Researcher: The target is sinapine esterase from the IRL clade, possibly just one domain: MVPGNFPLGCFAIYLTTYETKDKSQYDSAGCLKWLNEFSEFYNQKLQFEIQRLRGIHPHANIIYADYYNAALPLYHHPTKFGFTGLKSCCGKGGPYNYNASETCGKPGVLACDDPSKYISWDGLHLTEAAYGLIADVFKMSITITEVAFDFNIVKVFGLCKLSFELGFRSELRITRVPFPVTITTIM

The starting design is a 90-residue minibinder: GLAGFSPEERRALITELLEIIDELFDPEDPADRAIAELFREFILAHPDGSAADALDLMIQTFGTGRTPDPELAEKRAKDFIERLRKAQKQ

The predicted pose of the binder on its target:
């Protein structure tokens, strides 16, 4: 299973880092439009490369997990799902309870009383409650078989590495190897 | 943000941005090239958008330590981001 990227414009870390007074940069739920557009652009490129790999490896079960569209309603209608909004459960101040100088896990940084009411755990990771609502969609990993030097396979690994670095770490199990590369169905 | 610049200035800024992106990844790592290609394509598709913030996102995600001269690459990228952000405030 190859997970798509989340709506990063709704993440407390990026809402804090890229905060702007230009209100036209925010959607109706208060998410950063340009960064959600980036997530959509990333997901379109990833899906294109997955479709190409399916054509090359017709026996492989390569599944795209649309976590962007699974997660987006939580951020756009948080009270409908029992959440309070975009703020992090664990953090030390600011409009989103995220402070890059005082991150979760450092001394004096407190978690909220009830993490089940929050989508964001620490501004980058989601709470167990939010992951629970999203993670019922797909639970598979991808490993590319017998094509070590195919540029498009390397592009899929590059995009997955970017998703991993952007805070999808607990959901992503991609092994980057120089040669050989294996496609594995976990079912 | 490039709206505050003449067409000639925009071309020069886009050229500089593309050079900075190419300096921030390992040219011998095809996966890093794919990531740089993604950011390049995104920024070119949004020339009046949040180019400075997109470049900052790339730097925050990958750092600058994989180029031959990481101090120069970091300084060049930070100076470029600051110039764009100042222009966006106008």
């Amino acid at each position: 299973m190859v997970p798509g990227n989340f709506p990063l414009g709704c993440f407390a870390i990026y809402l804090t880092t890229y905060e702007t007074k230009d209100k036209s940069q925010y959607d109706s739920a208060g998410c950063l439009k340009w960064l959600n557009e980036f997530s959509e652009f990333y997901n379109q490129k990833l899906q294109f490369e997955i479709q190409r790999l399916r054509g090359i490896h017709p026996h492989a079960n390569i599944i795209y997990a649309d976590y962007y569209n699974a997660a987006l309603p939580l951020y756009h209608h948080p009270t409908k799902f029992g959440f309070t909004g975009l703020k992090s459960c664990c953090g030390k101040g600011g409009p989103y309870n995220y402070n890059a100088s005082e991150t979760c896990g450092k001394p004096g940084v407190l978690a909220c009383d009830d993490p089940s009411k929050y989508i964001s755990w620490d501004g980058l990771h989601l709470t167990e409650a939010a992951y629970g609502l999203i993670a019922d969609v797909f639970k598979m990993s991808i490993t590319i078989t017998e094509v070590a030097f195919d540029f498009n396979i390397v592009k899929v690994f590059g995009l997955c590495k970017l998703s991993f670095e952007l805070g999808f770490r607990s959901e992503l199990r991609i092994t980057r190897v120089p040669f050989p590369v294996t496609i594995t169905t976990i079912m | 943000g490039l709206a505050g610049f003449s067409p000639e200035e925009r071309r020069a800024l886009i050229t500089e941005l593309l050079e900075i992106i190419d300096e921030l990844f390992d040219p011998e790592d095809p996966a890093d090239r794919a990531i740089a290609e993604l950011f390049r394509e995104f920024i070119l598709a949004h020339p009046d958008g949040s180019a400075a913030d997109a470049l900052d996102l790339m730097i925050q995600t990958f750092g600058t330590g994989r180029t031959p001269d990481p101090e120069l690459a970091e300084k060049r990228a930070k100076d470029f981001i600051e110039r764009l952000r100042k222009a966006q405030k106008q």

How does it sit?

Modeller: All structures and outcomes here are computed, not measured. The binder's second and third helices lie against a helical target surface. Binder Leu38, Phe39 and Phe42 cover an aromatic patch around target Phe38 and Phe41, while binder Asp56 and Leu57 meet target Tyr18. Salt bridges include binder Glu41 with target Lys45.

Researcher: Is the Leu38Phe + Ser50Gln + Asp53Asn candidate predicted to bind more tightly than the start?

Modeller: Yes, more tightly. Binder Phe38 keeps leucine's contacts with target Phe38, Phe41, Tyr42, Lys45 and Leu159, and also reaches Leu162. The longer binder Gln50, in a loop, stays against target Trp34 and adds a hydrogen bond to Gln25. Binder Asn53 sheds a charge but still touches target Tyr18 and Trp34. Fuller packing and the new bond may both help. All three carry forward.

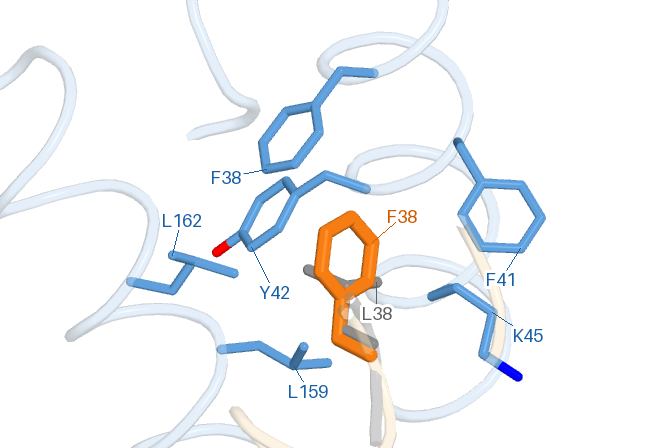
Leu38Phe among target Phe38, Phe41 and Leu162, with the old side chain gray, the new one orange and target residues blue. The close-ups each come from a single predicted structure, whose polar contacts are dashed; the discussion ignores those that don't recur across predictions.

Researcher: Would Asp32Ser + Phe38Lys + Arg66Lys bind any differently from the best design so far?

Modeller: Yes, far more weakly in the prediction, so it is dropped. The candidate cannot be placed reliably, leaving its contacts unknown. Binder Asp32 and Arg66 were merely near target Lys161, whereas binder Phe38 filled a largely hydrophobic pocket. Putting a charge there is a plausible cause.

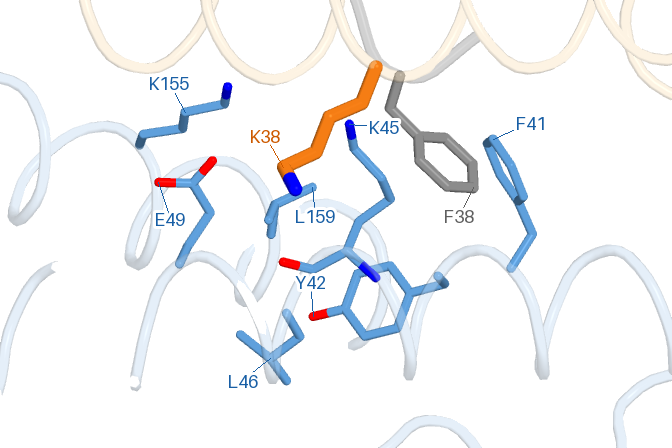
Phe38Lys, laid onto the earlier design's pose, near target Phe41, Tyr42 and Lys45.

Researcher: What would you anticipate from Asp32Glu + Arg33Lys + Arg85Glu?

Modeller: A decline in predicted binding. Binder Asp32 grazed target Lys161, and binder Arg85, in the fourth helix, grazed target Tyr18. Neither replacement holds a contact, and binder position 33 has none before or after. Such faint contacts don't explain the result.

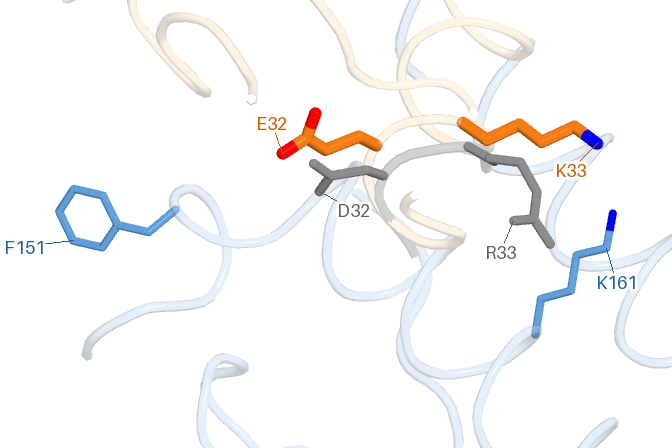
Asp32Glu and Arg33Lys with target Phe151 and Lys161.

Researcher: Would Ala31Thr + Ala54Leu count as affinity-maturing?

Modeller: Yes, predicted affinity improves. Both alanines only skimmed the target. Now binder Thr31, in the second helix, rests on target Phe157 and Gly158, and binder Leu54, in the third, reaches target Phe38, although binder Leu57 loses touch with that ring. The larger side chains probably fill spare space, and both are kept.

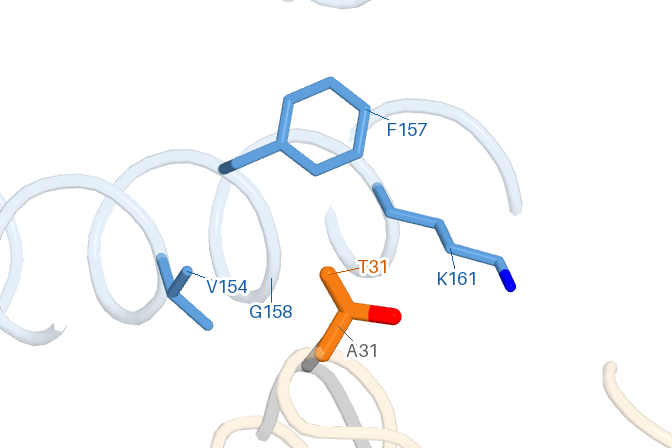
Ala31Thr beside target Val154, Phe157 and Gly158.

Researcher: What do you predict for target engagement with Ala34Ser + Phe42Tyr + Asn53Trp?

Modeller: Probably weaker engagement. Binder Ser34 loosens alanine's contact with target Lys155. Binder Tyr42 still meets target Phe38 and Phe41, but brings a hydroxyl to a greasy patch, and binder Glu41 slips off target Phe41. Binder Trp53 adds target Thr20 and Gln25 to its neighbours, yet that wider reach doesn't rescue the combination.

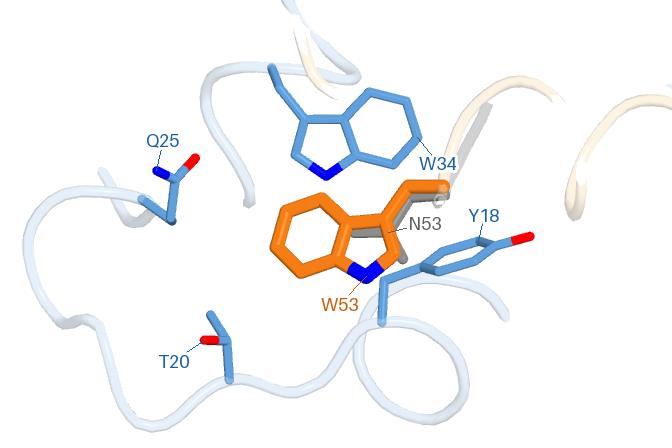
Asn53Trp with target Tyr18, Thr20, Gln25 and Trp34.

Researcher: Is Asp32Tyr + Glu41Phe + Gln50Met beneficial, detrimental or neutral?

Modeller: Strongly detrimental to modelled binding. In the best design so far, binder Asp32 and Glu41 form salt bridges with target Lys161 and Lys45, and binder Gln50 hydrogen-bonds to target Gln25. All those bonds vanish, though the new side chains at 41 and 50 still touch the target. The binder also shifts, losing contacts around target Val154, Lys155 and Gly158. The polar pairings may help hold it in register.

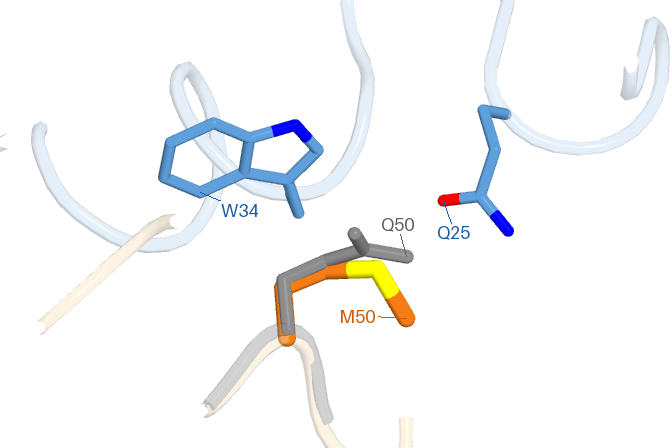
Gln50Met beside target Gln25 and Trp34.

Researcher: Does Thr31Ser + Phe38Leu + Gln50Ala bind more tightly than the best design so far?

Modeller: No, it is predicted to bind less tightly. Binder Ser31 only brushes target Phe157 and Gly158, binder Leu38 falls short of target Leu162, and binder Ala50 cannot hydrogen-bond to target Gln25. Each smaller side chain gives up an earlier gain in contact, so any could contribute.

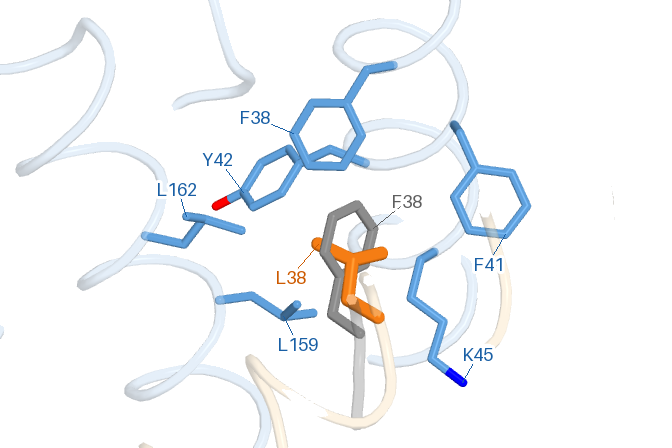
Phe38Leu among target Phe38, Tyr42, Leu159 and Leu162.

Researcher: Would Phe39Tyr + Met58Ile + Gln88Glu bind any differently?

Modeller: Yes, more strongly, by the prediction. Binder Tyr39 lies against target Phe38 and Leu162 just as phenylalanine did. Binder positions 58 and 88, in the third and fourth helices, make no lasting target contact before or after. The contacts leave this gain unexplained, though an effect on the binder's own fold is possible. All three carry forward.

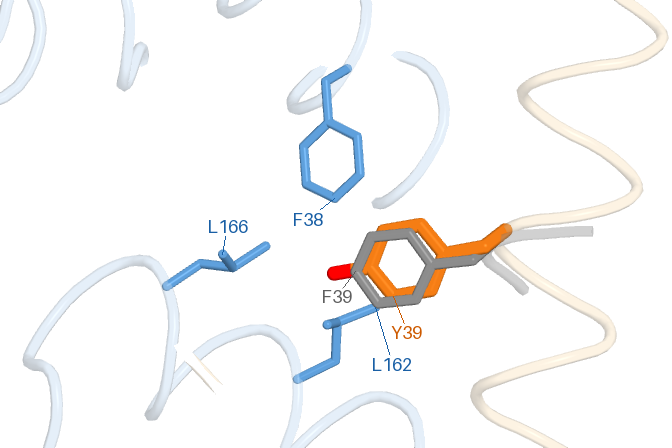
Phe39Tyr with target Phe38, Leu162 and Leu166.

Researcher: What outcome would you expect from Tyr39Arg + Asp56Glu?

Modeller: A large decline in computed binding. Binder Arg39 keeps target Phe38 but loses Leu162, and places a charge on a hydrophobic surface. Binder Asp56 hydrogen-bonded to target Tyr18, which the longer glutamate hardly touches. Preserving a charge need not preserve a bond's geometry.

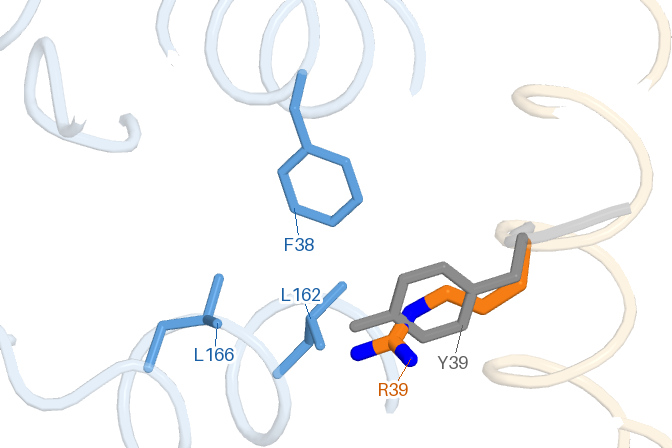
Tyr39Arg near target Phe38, Leu162 and Leu166.

Researcher: Would Phe42Met + Arg66Asn mature affinity?

Modeller: No, it sharply erodes predicted affinity. Binder Met42 touches target Phe38 and Phe41 as the ring did, and Asn66, in a binder loop, removes a positive charge near target Lys161. Neither looks harmful from contacts alone. Perhaps flexible methionine fits those aromatic neighbours less well, but the two substitutions cannot be separated.

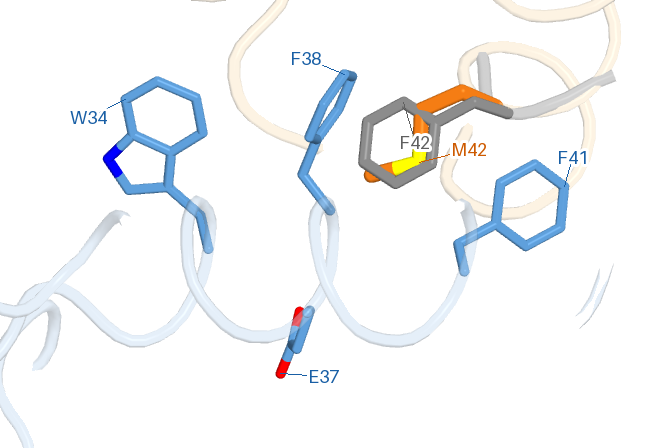
Phe42Met with target Trp34, Glu37, Phe38 and Phe41.

Researcher: How would Gln50Asn + Asp56Leu + Phe62His affect engagement?

Modeller: Weaker engagement is predicted. Binder Asn50 retains the bond to target Gln25. Binder Leu56 still touches target Tyr18 but loses the hydrogen bond. Binder His62 trades packing against target Leu162 and Glu165 for a hydrogen bond to that glutamate, which apparently doesn't offset the losses.

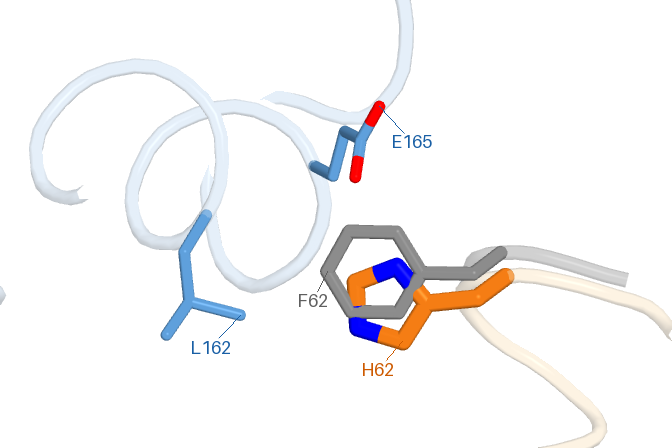
Phe62His beside target Leu162 and Glu165.

Researcher: Which label fits Phe38Val + Ala45Ile + Asn53Ser: beneficial, detrimental or neutral?

Modeller: Detrimental, with a large predicted loss. Binder Val38 reaches only target Phe38 and Phe41, giving up Tyr42, Lys45, Leu159 and Leu162. Binder Ile45 stays on target Phe41, and binder Ser53 on target Tyr18 and Trp34, while binder Ile35 and Leu54 lose contacts. An underfilled pocket is the likeliest reading.

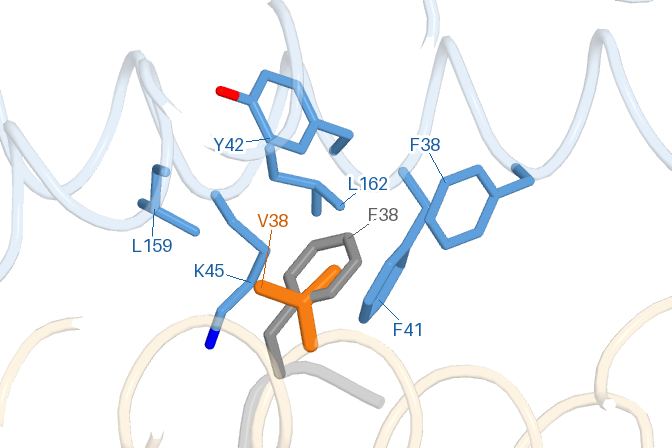
Phe38Val among target Phe38, Phe41, Tyr42 and Leu159.

Researcher: Does Phe42Ser + Leu54Gly + Leu57Tyr bind more tightly?

Modeller: No, it is expected to bind far less tightly, and no dependable arrangement emerges. Binder Phe42 and Leu54 both covered target Phe38, and serine and glycine remove that bulk. Glycine can also destabilize a helix, while tyrosine may crowd the space binder Leu57 occupied by target Tyr14, Tyr18 and Leu166. These explanations remain guesses.

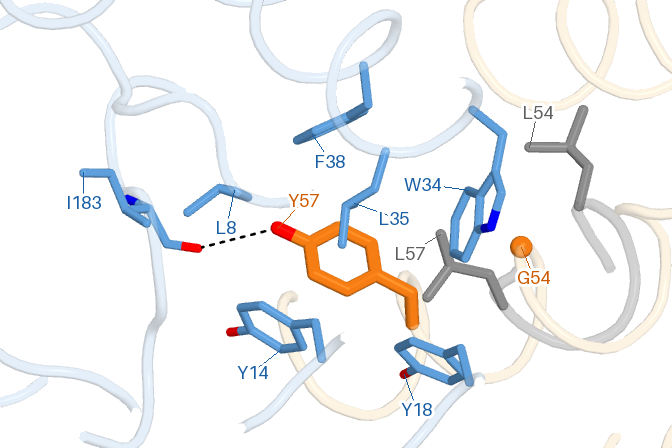
Leu57Tyr and Leu54Gly with target Tyr14, Tyr18, Trp34 and Phe38.

Researcher: Would Phe38Trp + Leu54Val change binding?

Modeller: Yes, modelled binding is much weaker. Despite its size, binder Trp38 retains only target Tyr42 and Lys45, suggesting that it cannot settle where phenylalanine does. The shorter binder Val54 touches target Trp34 instead of Phe38, so that target ring loses both partners.

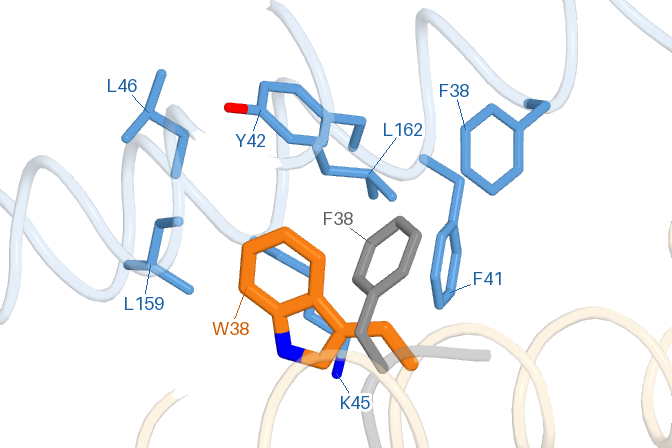
Phe38Trp near target Phe38, Tyr42, Lys45 and Leu162.

Researcher: What would you anticipate from Gln60His + Phe62Lys + Arg66Tyr?

Modeller: A predicted decline. Binder His60 loses the backbone hydrogen bond linking Gln60 with target Arg169. Binder Lys62 leaves target Leu162 and only grazes Glu165, despite their opposite charges. Binder Tyr66 removes a possible repulsion with target Lys161 but finds no stable partner. The lost contacts probably outweigh any relief.

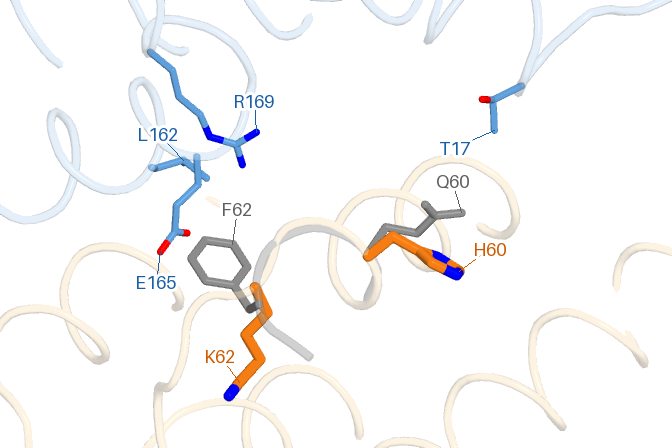
Phe62Lys and Gln60His with target Leu162, Glu165 and Arg169.

Researcher: Which design is best overall?

Modeller: The one carrying Ala31Thr + Leu38Phe + Phe39Tyr + Ser50Gln + Asp53Asn + Ala54Leu + Met58Ile + Gln88Glu. It is predicted to bind far better than the start, with a confidently modelled interface.

Its sequence is: GLAGFSPEERRALITELLEIIDELFDPEDPTDRAIAEFYREFILAHPDGQAANLLDLIIQTFGTGRTPDPELAEKRAKDFIERLRKAEKQ

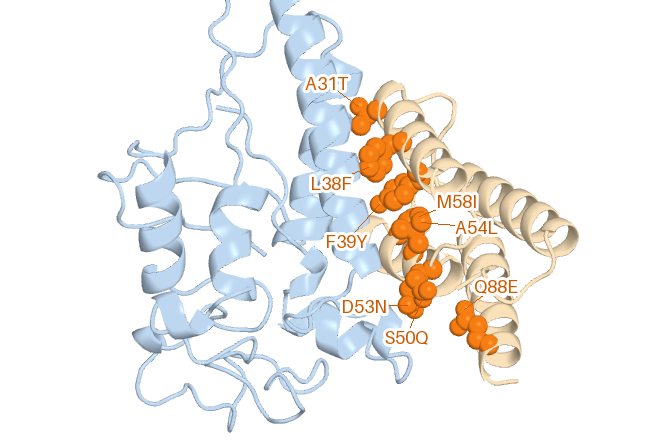
The whole final complex, with the target pale blue, the binder pale orange and side chains that differ from the start as orange spheres.

Researcher: What does this target want from a binder?

Modeller: The predictions favor well-fitted hydrophobic cover over target Phe38, Phe41 and Leu162. On the binder, that means phenylalanine at 38, 42 and 62, an aromatic ring at 39 and leucine at 54, flanked by Thr31 and Leu57. Around this core they favor polar pairs: binder Glu41 with target Lys45, an amide at binder 50 with target Gln25, and binder Asp56 with target Tyr18.

Because the substitutions come in groups, each preference is an inference. Taken together, the predictions argue against positive charges at binder 38, 39 or 62, against either shrinking or enlarging binder Phe38, and against exchanging the polar pairs for hydrophobic bulk.